Student: What is the starting design, and how does it sit on its target?

The target is Mediator of RNA polymerase II transcription subunit 31: MDTLPTDDIRFQIELEFIQCLASPSYLNHLAINKYFDDPAFLNYLKYLKYWKKPEYARYVNYPHALTFLDLLDDEKFRQMIAHDTFRDMVHQQQGLHWMHYLNNRTKAKMAAAESE

The starting binder, a 72-residue minibinder, is: MTKEEFIEKVKKMSVEELKEILREMLEDVFGGTYEESDLTRLANSFSRKELIELIIIFWEKLYLPLEEEEEN

This is the structural model for those sequences.
Amino acid sequence: MDTLPTDDIRFQIELEFIQCLASPSYLNHLAINKYFDDPAFLNYLKYLKYWKKPEYARYVNYPHALTFLDLLDDEKFRQMIAHDTFRDMVHQQQGLHWMHYLNNRTKAKMAAAESE
Amino acid sequence: MTKEEFIEKVKKMSVEELKEILREMLEDVFGGTYEESDLTRLANSFSRKELIELIIIFWEKLYLPLEEEEEN
Repeated sequence: MDTLPTDDIRFQIELEFIQCLASPSYLNHLAINKYFDDPAFLNYLKYLKYWKKPEYARYVNYPHALTFLDLLDDEKFRQMIAHDTFRDMVHQQQGLHWMHYLNNRTKAKMAAAESE
Repeated sequence: MTKEEFIEKVKKMSVEELKEILREMLEDVFGGTYEESDLTRLANSFSRKELIELIIIFWEKLYLPLEEEEEN
């Protein structure tokens, strides 16, 4: 009967995974372990994009995780997080500070474009 | 500013200007935990072409959605 996770279990698994994408160390983990070389994994990331719809996004505790989900579409971003310099940086420090950035991003929005 | 206008502005910049812009974007994303010298070193590790591509991607994915969130 239940050969697949129930909607509740699938919801929680997907939400937990999406929120992990908010972590630079987890992004690096995915890159160095070659997850982005697997087409099935890339298709899974595309599938998860439905969480950007407001009715799902409301449950994401770290909204910038959805921004990283979008960035992971791009091969150049994936190459950056796999880059030796990024790997060294992550190994020296855990990247939990970015959560504070997400809380302040609206504040910085107007300044970034006009600071020419 | 439109994407095309931004791309044209970025394509005119020197490598040093591009490195500084990417460093600032990296600071917005990864600052607080990672030292500025590490982010500078990361920005400096990319070629001119890579710098331009990353800057455009960061601008489009990080800053453009903020404008959409604030729509009327």

Tutor: Its second, third and fourth helices and their connecting loops lie against a mostly helical surface. Binder F30, L42 and F58 gather around target F77, M80 and F86, binder Y34 reaches target M89, V90 and Q93, and binder E53 forms a salt bridge with target K76. All structures and binding changes here are computed, and none is confirmed by measurement.

Student: In the first step, should the binder with D28N, Y34E, R41F and E69S bind worse than the start?

Tutor: Yes, far worse, by prediction. No reliable pose emerges. Binder Y34 covers target M89 and V90 and hydrogen-bonds to the Q93 backbone, so glutamate may put a charge where a ring fits. R41F also alters a contact with target T85, so the blame is uncertain.

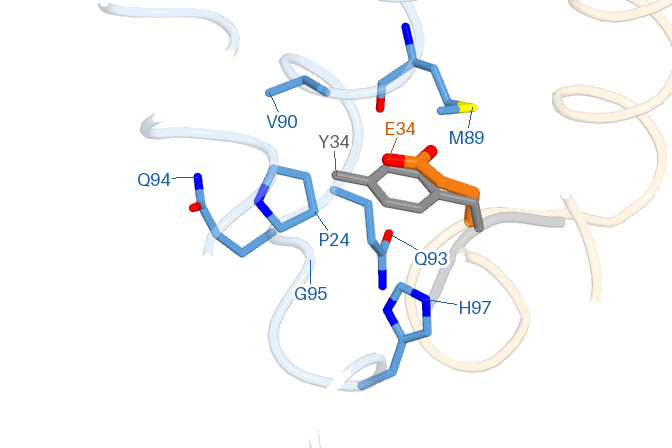
Y34E near target M89, V90 and Q93, with the old side chain gray, the new one orange and target residues blue. Each close-up shows one of several predicted models, with close polar atoms joined by dashes; a bond that most other predictions lack is treated as absent in the text.

Student: Would D38A, L54A and E67H help or hurt?

Tutor: They are predicted to hurt badly. Binder D38 rests on target M89, and L54 on target K76 and M80. Alanines plausibly leave gaps, though the placement is too uncertain to show it.

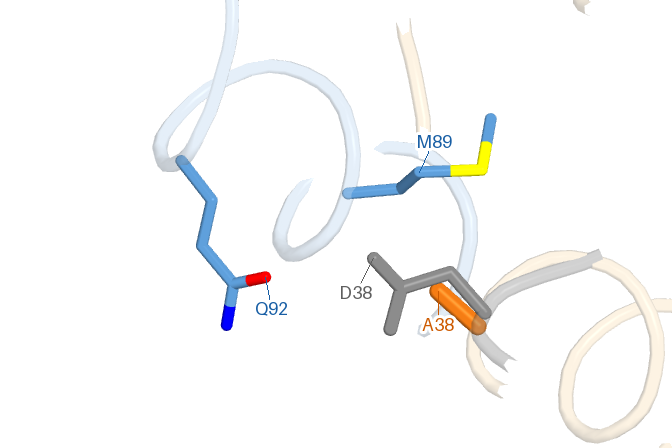
D38A beside target M89 and Q92.

Student: What is the expected outcome of V29L, L42Y and E53Q?

Tutor: Likely much impaired, with no dependable pose. All three alter contacts, with target F68, with T85 and F86, and with K76 respectively. Tyrosine may bring its hydroxyl into an oily spot, while glutamine cannot keep the salt bridge.

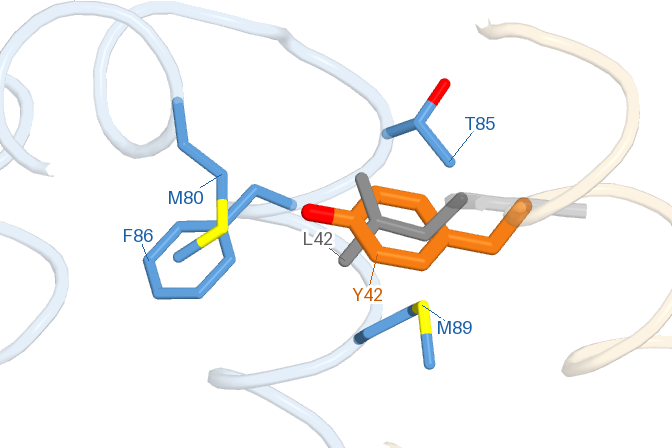
L42Y among target M80, T85, F86 and M89.

Student: Suppose D28V, D38E, L42M and E67D were present. Would this be a poorer binder?

Tutor: Yes, a poorer one in the predictions, and its position is unresolved. Binder positions 38 and 42 are the ones touching the target, at M89, T85 and F86. Longer, more flexible side chains may settle less well there.

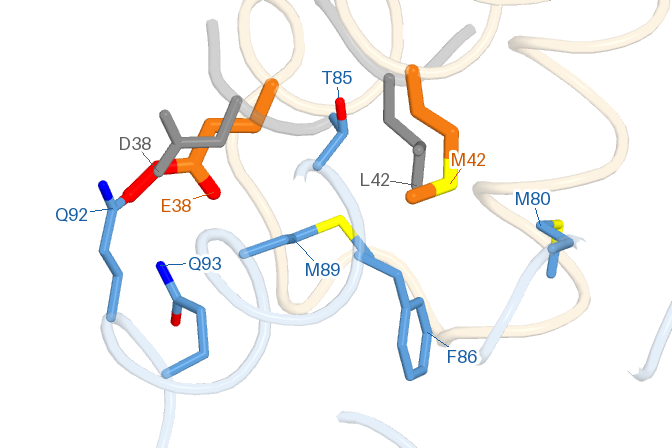
L42M and D38E near target T85, F86 and M89.

Student: Would it bind better or worse after Y34W and L66D?

Tutor: Neither, it should be similar, so the start remains the current lead. The pose shifts, and tryptophan keeps target M89 while trading V90 and Q93 for F86. Binder position 66 has no lasting contact either way.

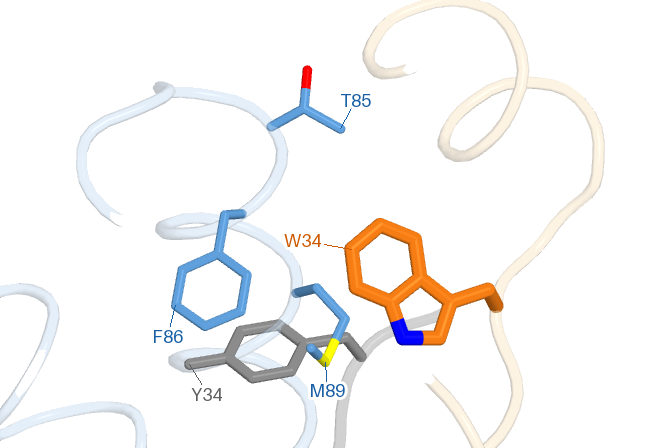
Y34W beside target T85, F86 and M89.

Student: Should I57L, K61Y and L62A bind worse than the current lead?

Tutor: Yes, it should bind far worse. These fourth-helix residues line target T67, D70, L71 and D74. Reshaping them together may spoil the fit, but no trustworthy pose shows how.

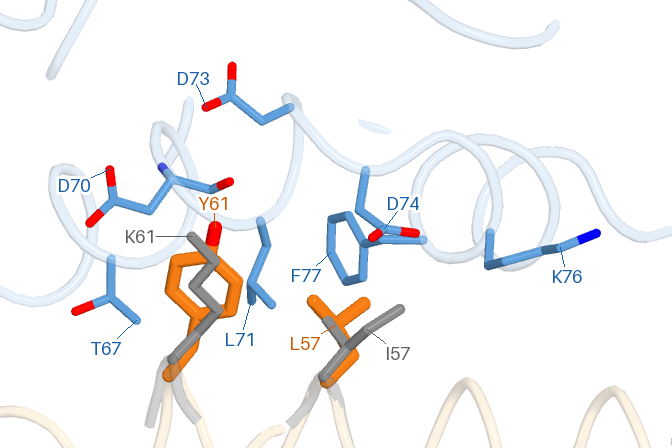
K61Y and I57L near target D70, L71 and D74.

Student: Would E53T and E70Q help or hurt?

Tutor: Hurt, the predictions say, leaving the docking uncertain. Threonine gives up the salt bridge to target K76, while binder E70 has no regular partner to lose. That makes E53T the likelier cause, without proving it.

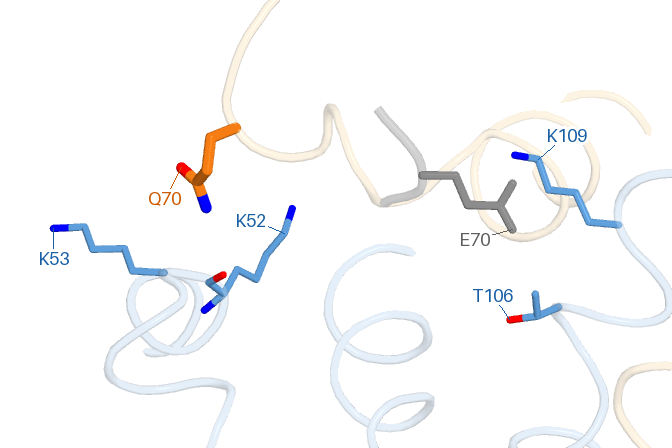
E70Q with target K52, K53, T106 and K109.

Student: What should I expect from L62M and E70D?

Tutor: Likely comparable binding, so neither is kept. Methionine still meets target T67. In the shifted pose binder S45 reaches target T85, and the salt bridge to target K76 disappears, suggesting that it is not essential.

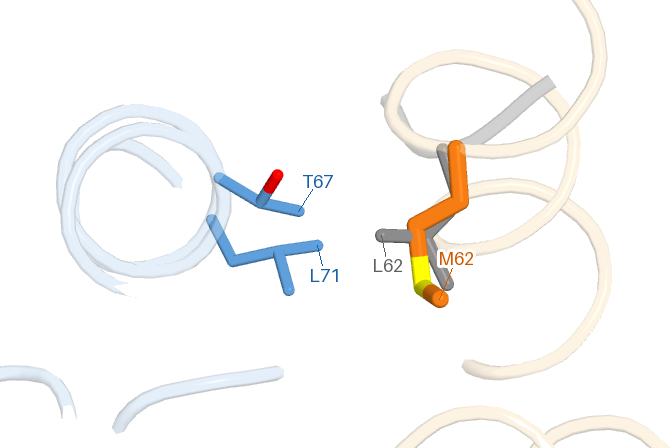
L62M beside target T67 and L71.

Student: Suppose we had F46I and L62K. Would binding be poorer?

Tutor: Yes, it is predicted to be poorer, with no clear pose. Isoleucine removes the ring lying on target M80 and H83, and lysine puts a charge by target T67. Either could be costly.

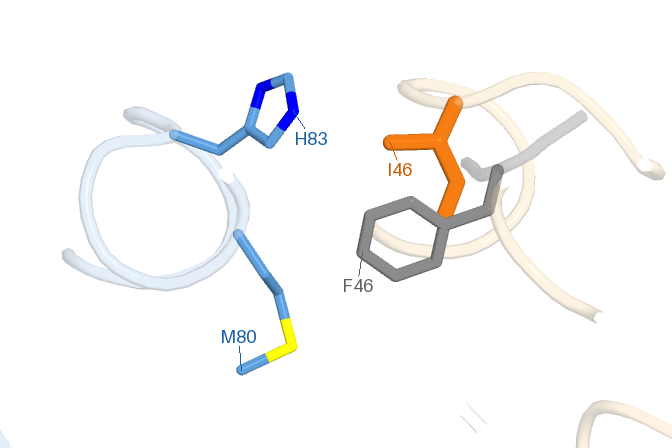
F46I beside target M80 and H83.

Student: Better or worse after F30S, G31P and F46Y?

Tutor: Worse, as modelled, and not reliably placed. Serine probably cannot fill the space binder F30 occupies against target P24, M80 and F86. Proline also restricts the loop, and tyrosine adds a hydroxyl near target M80 and H83.

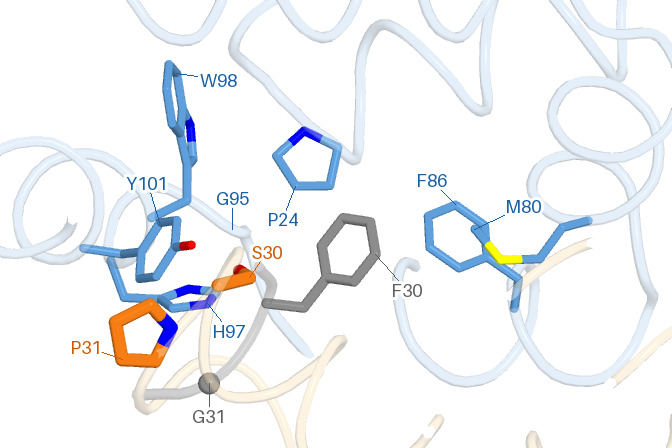
F30S and G31P near target P24, M80 and F86.

Student: Should the L39V and I57V variant bind worse?

Tutor: No, it should bind better, and it becomes the current lead. Binder V39 only grazes target M89, and V57 keeps target D74 but leaves L71. The pose shifts, bringing binder F30 onto target F77. Smaller side chains may allow better seating, though the contacts do not clearly explain the gain.

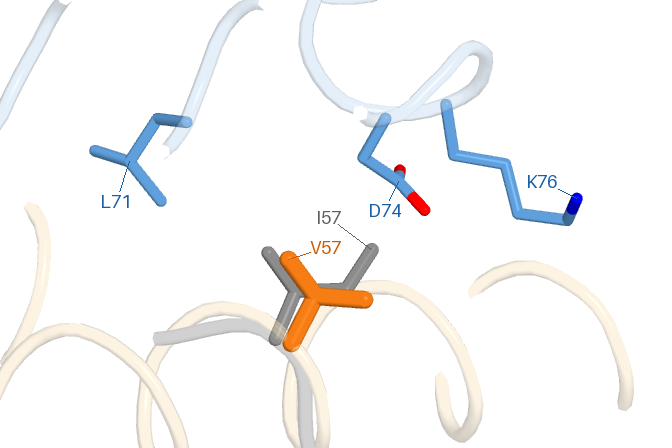
I57V near target L71, D74 and K76.

Student: Would adding V29I, T33S, Y34F and L42F help or hurt?

Tutor: They are expected to help, and all carry forward. Binder F34 regains target V90, lost in the last shift, and F42 adds target F86 while leaving H83. I29 stays on target F68, and S33 loses the backbone hydrogen bond to target Q93. Elsewhere, binder L26 reaches target M89 and S45 hydrogen-bonds to target T85. Plain aromatic rings seem to suit this nonpolar patch, but no replacement is isolated.

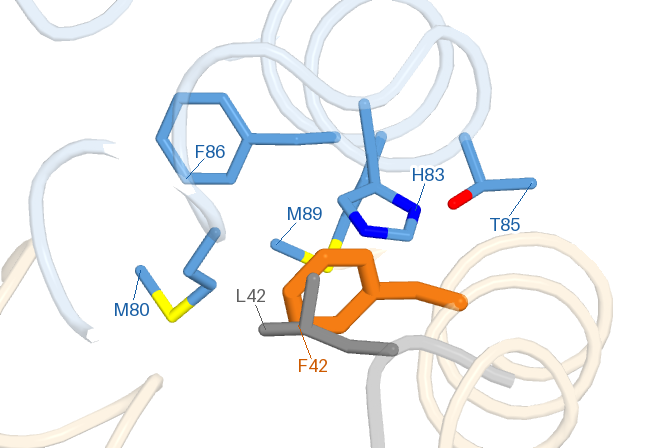
L42F among target M80, T85, F86 and M89.

Student: What is the expected outcome of G32E and L62V?

Tutor: Likely improved, giving a new lead. Glutamate lies against target H97, which glycine scarcely reached. Valine meets target T67 and L71, where leucine by now only brushes T67. Both plausibly tighten the edges of the interface.

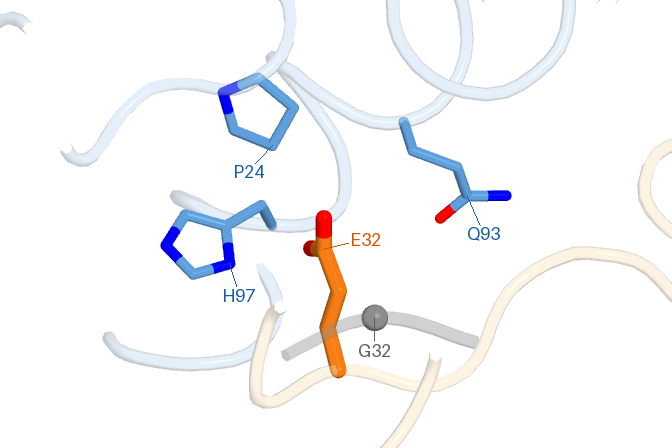
G32E near target P24, Q93 and H97.

Student: Suppose K11E and D38Q were present. Would it be a poorer binder?

Tutor: No, it is predicted to be about as good, and the lead stays. Glutamine keeps target M89 and adds Q92, with no evident payoff. Binder position 11 stays clear of the target.

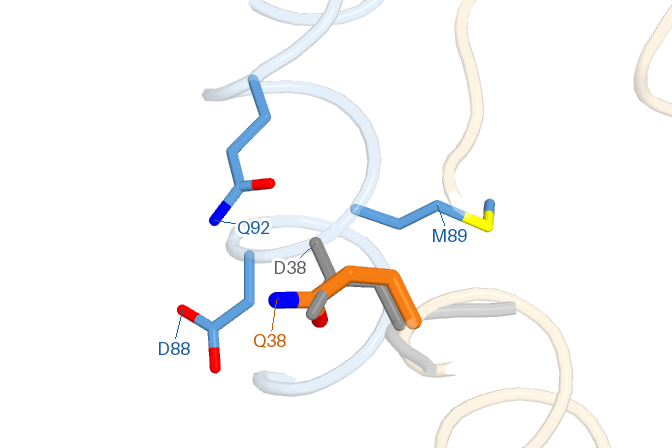
D38Q beside target D88, M89 and Q92.

Student: Better or worse after L22F, D38Q and V39K?

Tutor: Better, by prediction, and all three are kept. Binder F22 reaches target M80, which leucine did not. Q38 again adds target Q92, and K39 lies on target M89, presumably through its hydrocarbon stem. Binder D28 and Y63 also gain target T106, and E32 gains target P24. Since D38Q made little difference alongside K11E, the other two may matter more.

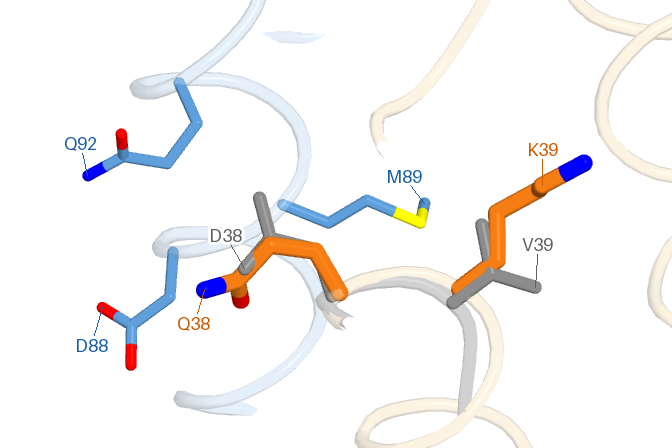
D38Q and V39K near target D88, M89 and Q92.

Student: Should R41L, W59M and Y63N bind worse than the current lead?

Tutor: Yes, it should be far worse, with no convincing pose. Leucine cannot make the salt bridge binder R41 now forms with target D88. The other replacements remove rings that rest on target T106 or skim M110, so the loss may be shared.

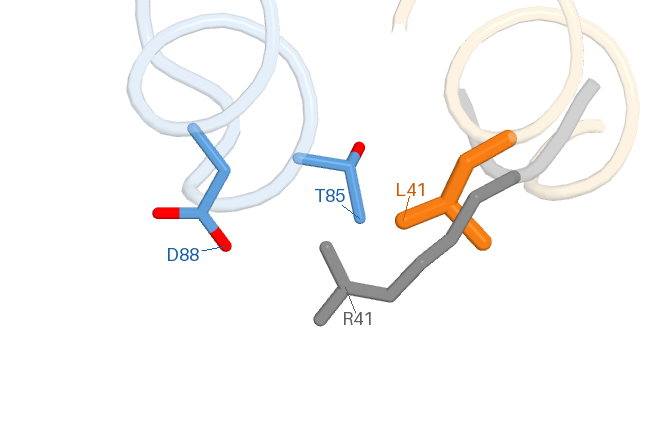
R41L beside target T85 and D88.

Student: Would I29K and F34W help or hurt?

Tutor: They are predicted to hurt greatly, and the pose becomes unreliable. Lysine puts a charge against target F68. Tryptophan was tolerated at binder position 34 earlier, which points toward I29K, although the newer interface may have less room around target M89 and V90.

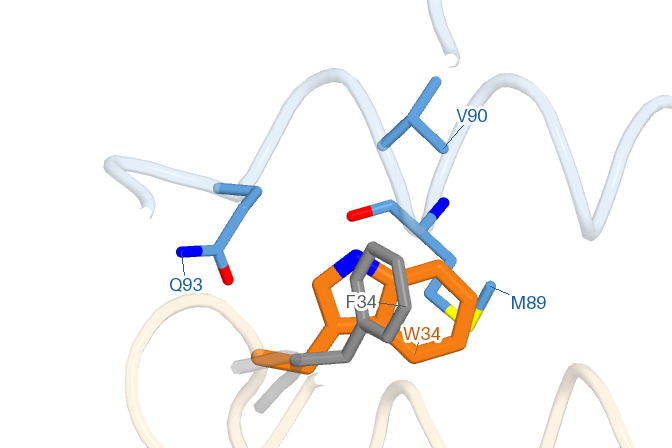
F34W near target M89, V90 and Q93.

Student: What outcome is expected for E24V and E70Q?

Tutor: Likely comparable, so they are not kept. Faint contacts with target N104, K107 and K109 vanish, as do those of binder D28 and Y63 with target T106. This rim seems to contribute little.

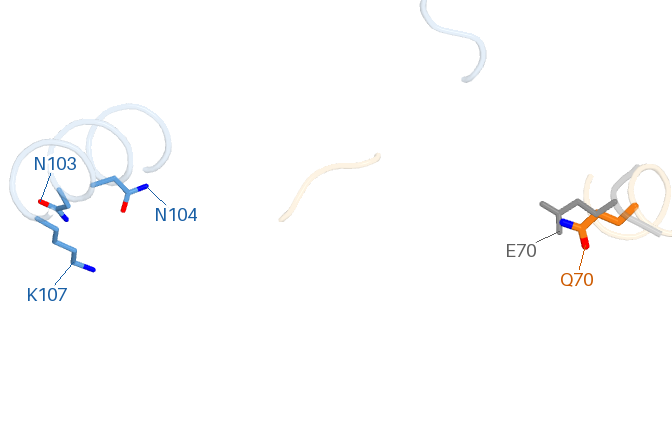
E70Q near target N103, N104 and K107.

Student: Which design is best overall?

Tutor: The one combining L22F, V29I, G32E, T33S, Y34F, D38Q, V39K (originally L39), L42F, I57V and L62V. It is predicted to bind far better than the start, with a confidently modelled interface.

Its sequence is: MTKEEFIEKVKKMSVEELKEIFREMLEDIFGESFEESQKTRFANSFSRKELIELIIVFWEKVYLPLEEEEEN

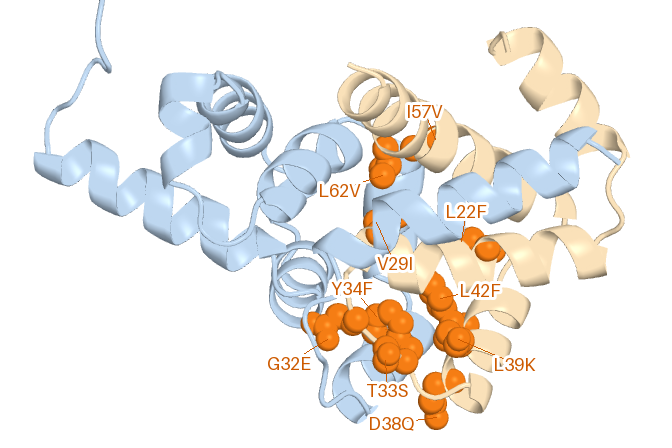
The final complex, with the target pale blue, the binder pale orange and side chains that differ from the start as orange spheres.

Student: So what does this target want from a binder?

Tutor: The predictions favor a nonpolar, largely aromatic center. Phenylalanines at binder positions 22, 30, 34, 42, 46 and 58 cover the surface around target F77, M80, F86 and M89, supported by L54 and by I29 on target F68. Compact valines at binder positions 57 and 62 suit the edge along target T67, L71 and D74.

Around that center they favor polar partners: binder R41 for target D88, S45 for target T85, Q38 near target Q92, and E32 by target P24 and Q93. They lean against charges at binder positions 29, 34 and 62, tyrosine at 42 or 46, small side chains at 30 or 54, and losing the arginine at 41. These replacements all came in groups, so each individual preference remains an inference.